Scientist: The target is a low molecular weight protein-tyrosine-phosphatase from Heliobacteriaceae: MFTLLFVCTGNTCRSPMAKAIADALLAEMGQAAQIRVLSAGISAWPGAPASVHARKVMADRGLNLDGHAAASLTPSMIREADLVLTMTGSHRDRVVQMAPEQAAKVFTLKEYAGGAGDIADPFGMDEQAYQQNAGEIEGALRKALHRIMETIVGRRPTDGF

The starting design is a 73-residue minibinder: SEDEYIDENVPGDSEDARIVRRAMREFLDFVEAMKYKDEKDQLAALVWIANMMELSPKRRRLLLRAFRKWRAQ

Co-folded model of the target and the binder:
């Protein structure tokens, strides 16, 4: 079981959307049993629901965030994850600071997807900002999940990597 | 509606006013979802939202003023 952990600030906007989108994409790829997807926040309010706009935008995509409850990021979550994907470089730095020995598995989502830059914080903005944010996350996730699947296949010595 | 209350309680067209109005919207949605009625819980939530939006000291003061007006209604 490969564990993918998404991290943002509050675990109410970006990382819950990333988790929901990733779960849906993995189901489409027939890989849902191979990869467990979790999300957490560096400064979460434990138990907080996903934001109104995040729930709305996910619902418009047929994805349900109504059951989401925010979780605080802990060092043990970082250690137990096989890969940690953050929304921003600042988040990456904070995750590495919490668990420096785990730095090799921590990336921003966009850099892991072969790109650059941050997924901007939509908190406090309108529904359109969340729609654009979700589209950016999805585009990056299609590339990131493909790369993850190549990594899983290559983990065994006999598989050539 | 929340938009009408926010517009009336955070007046003006400045960037500060627009950002503070957005913070109040997040606050109202949050306390409704968490069902917080006590001032202590609501203020803790307001501080958390201010931190999430990285509000300047000036914007935090404006937000607090808007919060106190809202509670007085």
């Amino acid at each position: 079981m490969f564990t993918l952990l998404f991290v943002c600030t509050g675990n109410t906007c970006r990382s819950p959307m990333a988790k929901a989108i990733a779960d849906a994409l993995l189901a489409e790829m027939g890989q849902a049993a191979q990869i467990r997807v979790l999300s957490a926040g560096i400064s979460a309010w434990p138990g907080a629901p996903a934001s109104v706009h995040a729930r709305k935008v996910m619902a418009d995509r047929g994805l349900n965030l109504d059951g989401h409850a925010a979780a605080s990021l802990t060092p043990s979550m970082i250690r137990e994850a096989d890969l940690v994907l953050t929304m921003t470089g600042s988040h990456r730095d904070r995750v590495v600071q919490m668990a420096p020995e785990q730095a090799a598995k921590v990336f921003t989502l966009k850099e892991y997807a072969g790109g650059a830059g941050d997924i901007a914080d939509p908190f406090g903005m309108d529904e359109q900002a969340y729609q654009q944010n979700a589209g950016e996350i999805e585009g990056a996730l299609r590339k990131a999940l493909h790369r993850i699947m190549e990594t899983i296949v290559g983990r065994r010595p006999t598989d050539g990597f | 509606s929340e938009d009408e209350y926010i517009d009336e309680n955070v007046p003006g067209d400045s960037e500060d006013a627009r950002i503070v109005r957005r913070a109040m919207r997040e606050f109202l949605d949050f306390v409704e979802a968490m069902k917080y009625k006590d001032e202590k819980d609501q203020l803790a939530a307001l501080v958390w939202i201010a931190n999430m939006m990285e509000l300047s000291p000036k914007r935090r003061r404006l937000l607090l003023r808007a919060f106190r007006k809202w509670r007085a209604q």

How does it sit?

Colleague: Its helices lie against target loops carrying two aromatic residues, W45 and F123. The binder's F30, Y36, A44 and W48 gather around target W45, while its E26, I49, M52 and M53 meet target F123. These structures and all the binding effects are model predictions, so experiments might show something different.

Scientist: The first trial changes the binder with A17D and D41K, where neither original residue has a steady target contact. What happens?

Colleague: The modelled interaction gets stronger, and this becomes the running best. Binder K41 and A45 now rest against target W45, while D17 makes no steady contact. Lysine's long chain may suit the indole ring, though the two changes aren't separated.

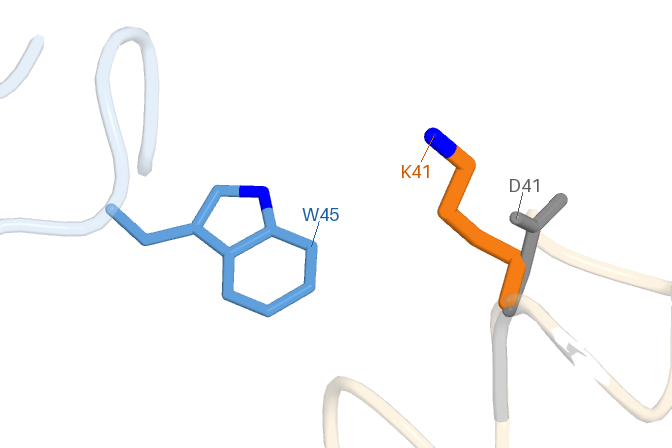
D41K beside target W45, with the old side chain gray, the new one orange and the target blue. Throughout, dashed lines are the polar contacts of just the one model drawn; only those that persist from model to model count as bonds in the text.

Scientist: Next come R22V, F30Y, Y36F and M53Q. R22 touches target G124, F30 target W45 and A48, and M53 target F123 and G124; Y36 hydrogen-bonds to target W45.

Colleague: Together they make the modelled interaction much weaker. Y30 shifts to target T12 and P49, F36 cannot hydrogen-bond, and binder E26 loses its hydrogen bond to the target G124 backbone. Any of these could contribute.

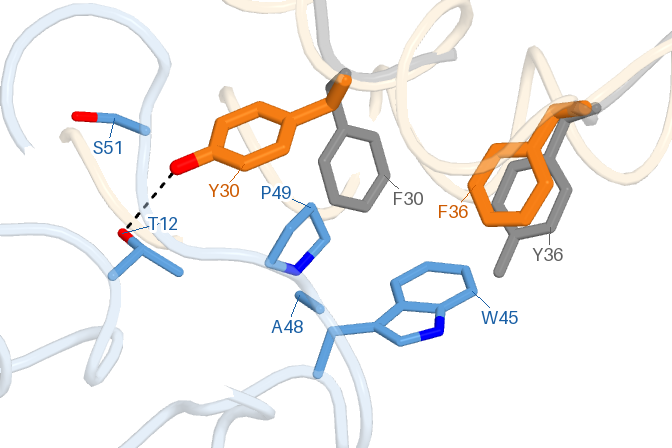
F30Y and Y36F near target T12, W45, A48 and P49.

Scientist: Back on the running best, what about D29E, F30H, Y36K and D38N? D29 meets target V52, F30 and Y36 flank target W45, and D38 has no steady partner.

Colleague: The modelled interaction is far weaker, with no reliable placement for the binder. More polar side chains may cover the target tryptophan poorly.

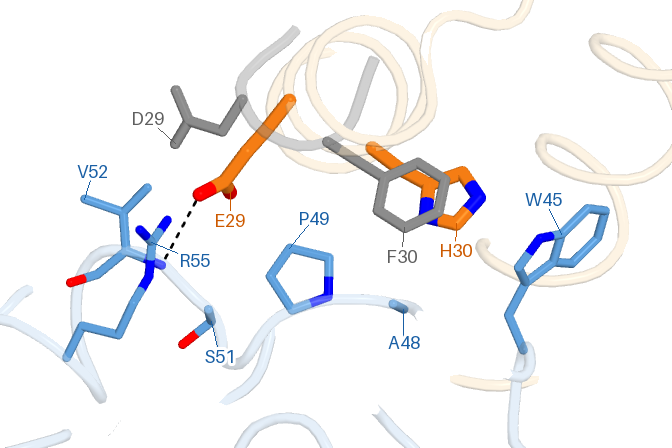
F30H and D29E near target W45, A48 and V52.

Scientist: And E26D with I49Y? Both original residues touch target F123, and E26 bonds to the target G124 backbone.

Colleague: This greatly weakens the modelled interaction and leaves the pose uncertain. Aspartate may be too short, or tyrosine too bulky.

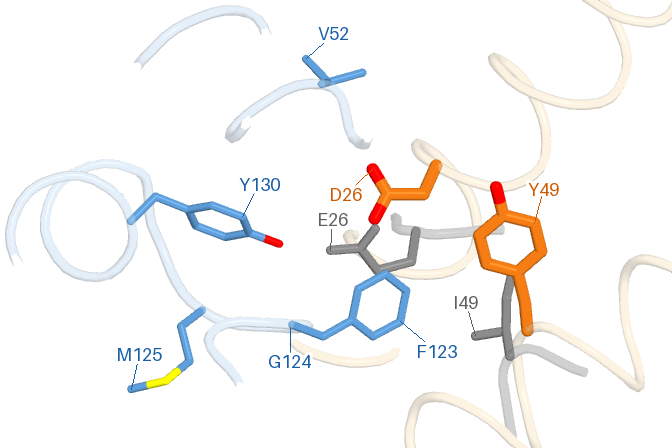
E26D and I49Y near target F123 and G124.

Scientist: Take E26F, F30L, A33M and A44Y. E26 holds target F123 and G124, binder F30 and A44 touch target W45, and A33 grazes target P49.

Colleague: A much weaker modelled interaction results, without a dependable pose. Phenylalanine cannot make glutamate's hydrogen bond, but crowding from the larger side chains is also plausible.

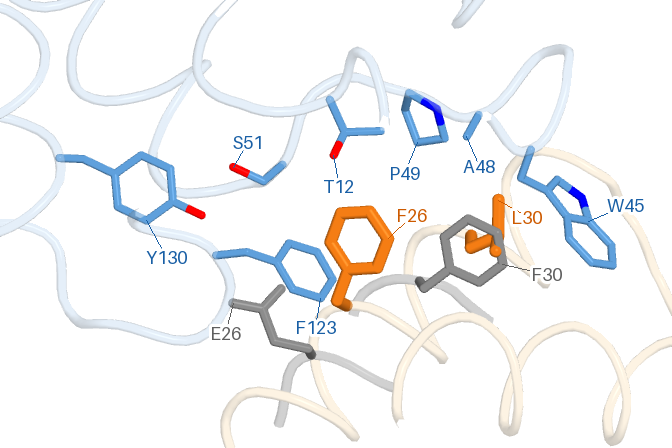
E26F and F30L near target W45, A48 and F123.

Scientist: What of E26D, D29I, Y36S and A45T? E26 bonds to target G124, D29 meets target V52, and binder Y36 and A45 contact target W45.

Colleague: Again the modelled interaction gets far weaker, and the binder's position is unresolved. Disturbing contacts with both target loops at once may be responsible.

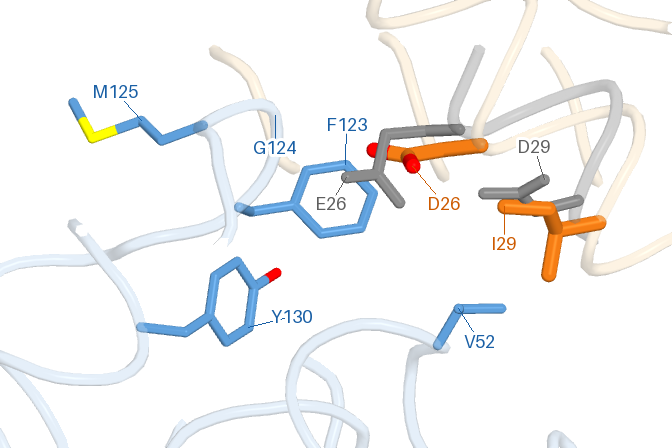
E26D and D29I near target V52, F123 and G124.

Scientist: Suppose the changes are just E26D and D29Q, at those contacts with target G124 and V52.

Colleague: The modelled interaction gets weaker. Q29 still touches target V52, but D26 loses the hydrogen bond and only brushes target F123 and G124. That suggests glutamate's extra methylene supplies necessary reach, since the charge is the same.

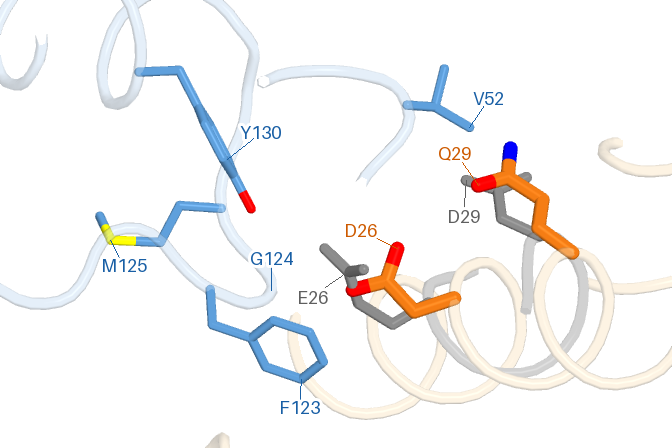
E26D and D29Q near target V52, F123 and G124.

Scientist: What does K40A do? K40 is in the binder's second helix, without a steady target contact.

Colleague: It leaves the modelled interaction essentially unchanged. Alanine finds no partner either, which probably explains it, and the running best keeps K40.

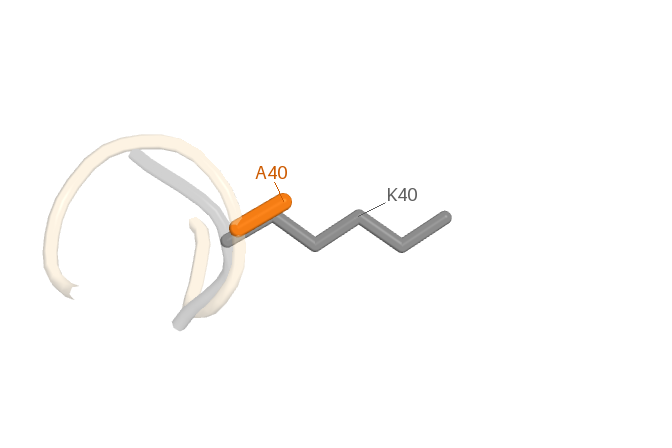
K40A, with no target residue close enough to draw.

Scientist: How about F30L alone? F30 lies in the first helix against target W45 and A48.

Colleague: The modelled interaction gets stronger, so L30 joins the running best. Leucine keeps both contacts, and binder W48 now also reaches target F123. A smaller hydrophobic side chain may let its neighbours settle better. The earlier trial containing F30L gave no sign of this, probably because its other changes masked the benefit.

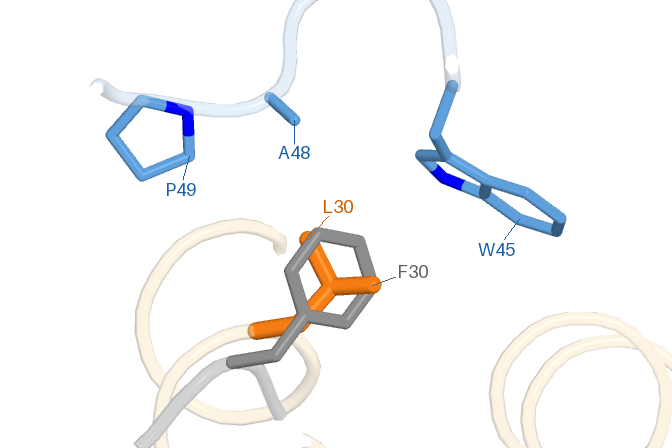
F30L near target W45, A48 and P49.

Scientist: Then K37T with W48Y? K37 has no steady contact. Binder W48 bonds to the target S43 backbone and touches target A44, W45 and F123.

Colleague: That pair weakens the modelled interaction. Tyrosine bonds to the backbone of target S43 and W45 but misses F123. Binder K41 also loses target W45, and M52 loses target G10. An extra hydrogen bond apparently cannot replace tryptophan's broad surface.

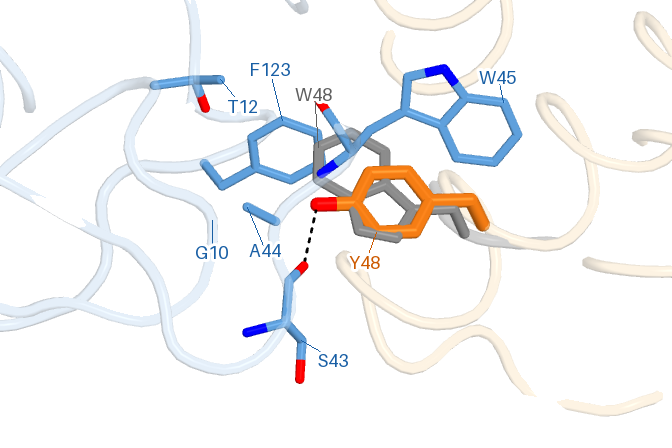
W48Y near target S43, A44, W45 and F123.

Scientist: Consider E26D, D29L, L30V and A33L. The existing residues touch target G124, V52, W45 and P49, respectively.

Colleague: The modelled interaction becomes much weaker, and no trustworthy pose emerges. This fits aspartate's shorter reach, although the other three changes could matter too.

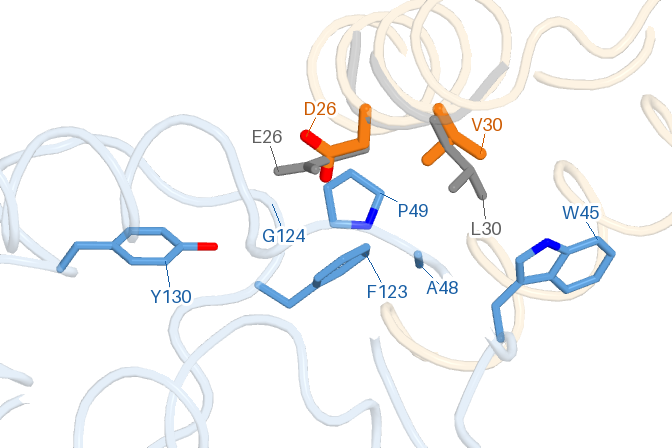
E26D and L30V, overlaid on the earlier design's pose, near target W45, F123 and G124.

Scientist: What about E26L, Y36L, W48V and M53N? Binder E26 and M53 contact target F123 and G124, while Y36 and W48 lie against target W45.

Colleague: They leave a far weaker modelled interaction, with the docking uncertain. Removing a large ring and the side chains that bond to the target backbone is a likely cause.

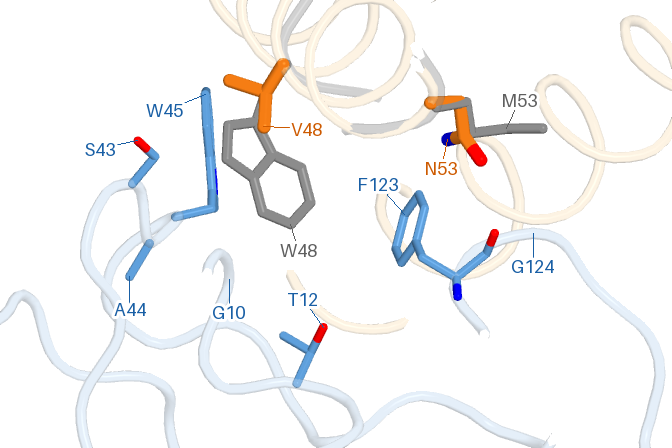
W48V and M53N, overlaid on the earlier design's pose, near target S43, W45 and F123.

Scientist: Now W48Y comes with M52L. Binder W48 spans target W45 and F123, and M52 touches target T9, G10 and F123.

Colleague: The modelled interaction gets much weaker. Tyrosine again misses target F123, while L52 keeps only that contact. The drop exceeds the previous W48Y trial's, suggesting that methionine's flexible reach toward target T9 and G10 matters.

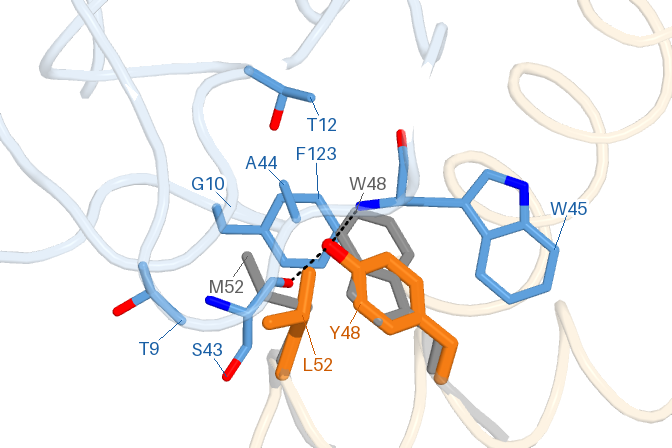
W48Y and M52L near target T9, G10, W45 and F123.

Scientist: And K40A with E54H, where neither residue steadily touches the target?

Colleague: The modelled interaction stays about level. Neither replacement gains a contact, which is probably why, and neither is carried forward.

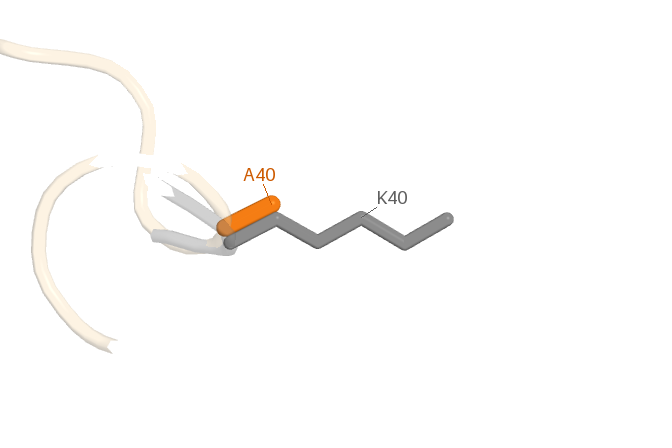
K40A, with no target residue near enough to appear.

Scientist: What follows from K41D and A44V? Both binder positions currently rest on target W45.

Colleague: The modelled interaction weakens sharply. V44 still touches that ring and binder M34 joins it, but D41 lets go and binder W48 loses target F123. This fits a useful role for lysine at 41, though valine may share responsibility.

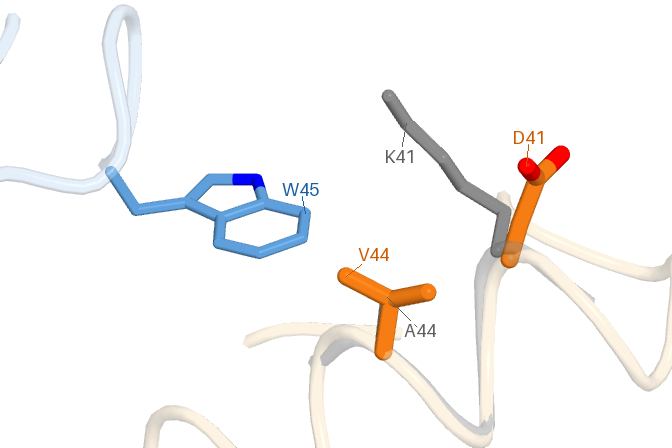
A44V and K41D beside target W45.

Scientist: Next are Y5L, Y36I, A44K and E54H. Y5 and E54 lack steady contacts; binder Y36 and A44 touch target W45, the tyrosine with a hydrogen bond.

Colleague: The modelled interaction gets stronger, and all four enter the running best. I36, K44 and now M34 lie against target W45, although L30 loses target A48. The tyrosine's hydrogen bond looks dispensable here. Surrounding the indole with aliphatic chains may help, but no single change can take the credit.

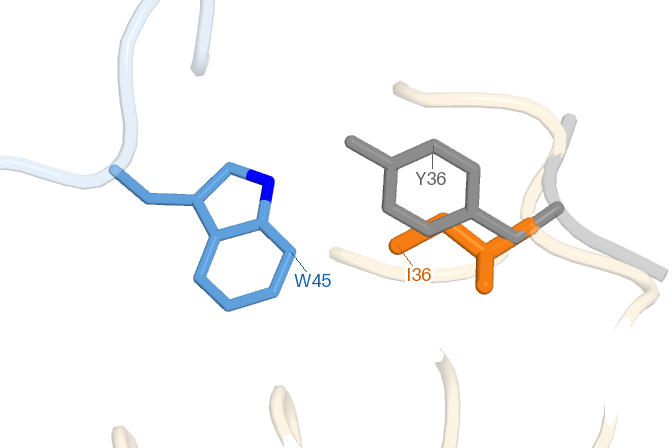
Y36I beside target W45.

Scientist: How do M34I, W48L, I49V and M53I fare? M34 touches target W45 and G47, W48 bridges both target aromatics, and I49 and M53 meet target F123.

Colleague: The modelled interaction is much weaker, and the binder cannot be placed with confidence. Every replacement is hydrophobic, so side-chain length and shape probably matter too.

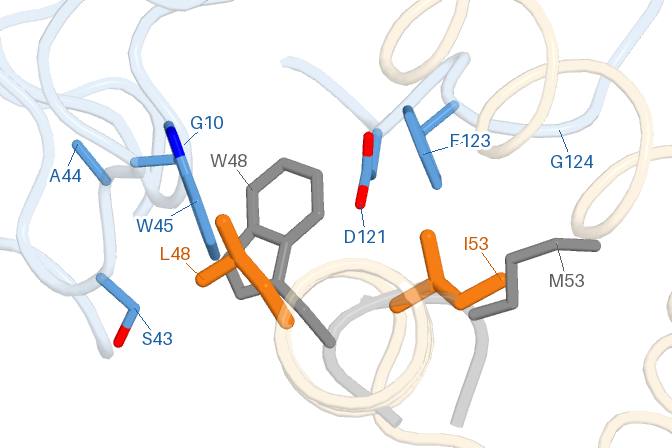
W48L and M53I near target W45, F123 and G124.

Scientist: D17A, L30F, K41D and K44A restore starting residues. D17 has no steady contact, and the other three touch target W45. What then?

Colleague: Reverting them makes the modelled interaction far weaker. F30 regains target A48, but D41 only grazes target W45, and binder M34 and I36 lose it. The packing around that ring seems to loosen.

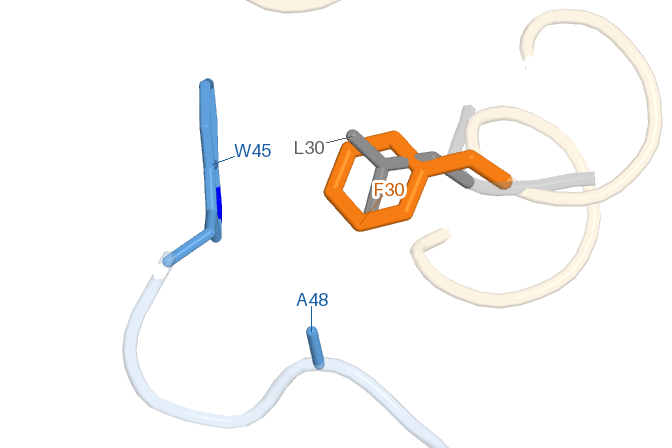
L30F near target W45 and A48.

Scientist: And E26S with L30F? E26 touches target F123 and bonds to target G124, while L30 sits on target W45.

Colleague: The modelled interaction gets much weaker. Serine keeps target F123 but loses G124. F30 adds target A48, while A33 loses target P49 and M34 loses target W45. Both changes plausibly cost something, given the earlier trials.

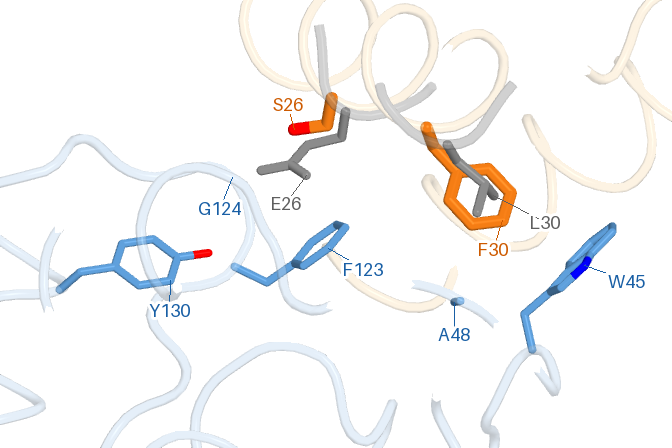
E26S and L30F near target W45, A48, F123 and G124.

Scientist: Which design is best overall?

Colleague: The one carrying Y5L, A17D, F30L, Y36I, D41K, A44K and E54H. Its modelled interaction is far stronger than the starting design's, and its interface is confidently predicted: SEDELIDENVPGDSEDDRIVRRAMREFLDLVEAMKIKDEKKQLKALVWIANMMHLSPKRRRLLLRAFRKWRAQ

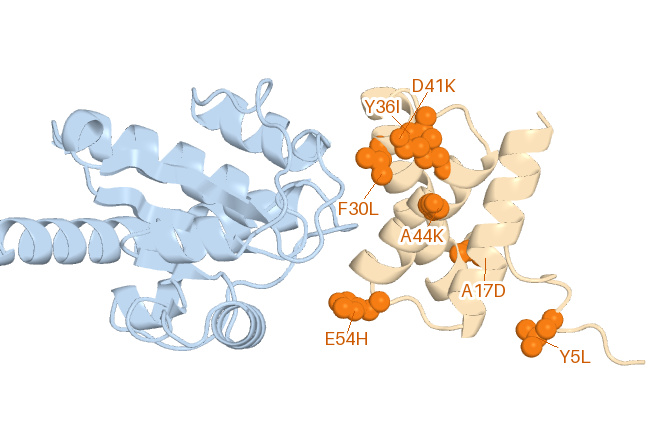
The final complex, with the target pale blue, the binder pale orange and side chains that differ from the start as orange spheres.

Scientist: So what does this target want from a binder?

Colleague: The predictions favor close packing around its two loop aromatics. Around target W45, they favor leucine over phenylalanine at binder position 30, alongside M34, I36, A45 and the long chains of K41 and K44, though the isoleucine and lysines appear only in combined changes. Around target F123, they favor binder I49, M52 and M53, with M52 extending to target T9 and G10. Binder W48 bridges the two patches and bonds to the target S43 backbone, while binder E26 and R22 bond to the target G124 backbone.

The predictions argue against replacing E26, even with aspartate, shrinking W48, trading the methionines for branched side chains, or putting aspartate at 41. Those warnings also come from combined changes, but they point toward side chains long enough to reach the target backbone and shaped to fit its rings.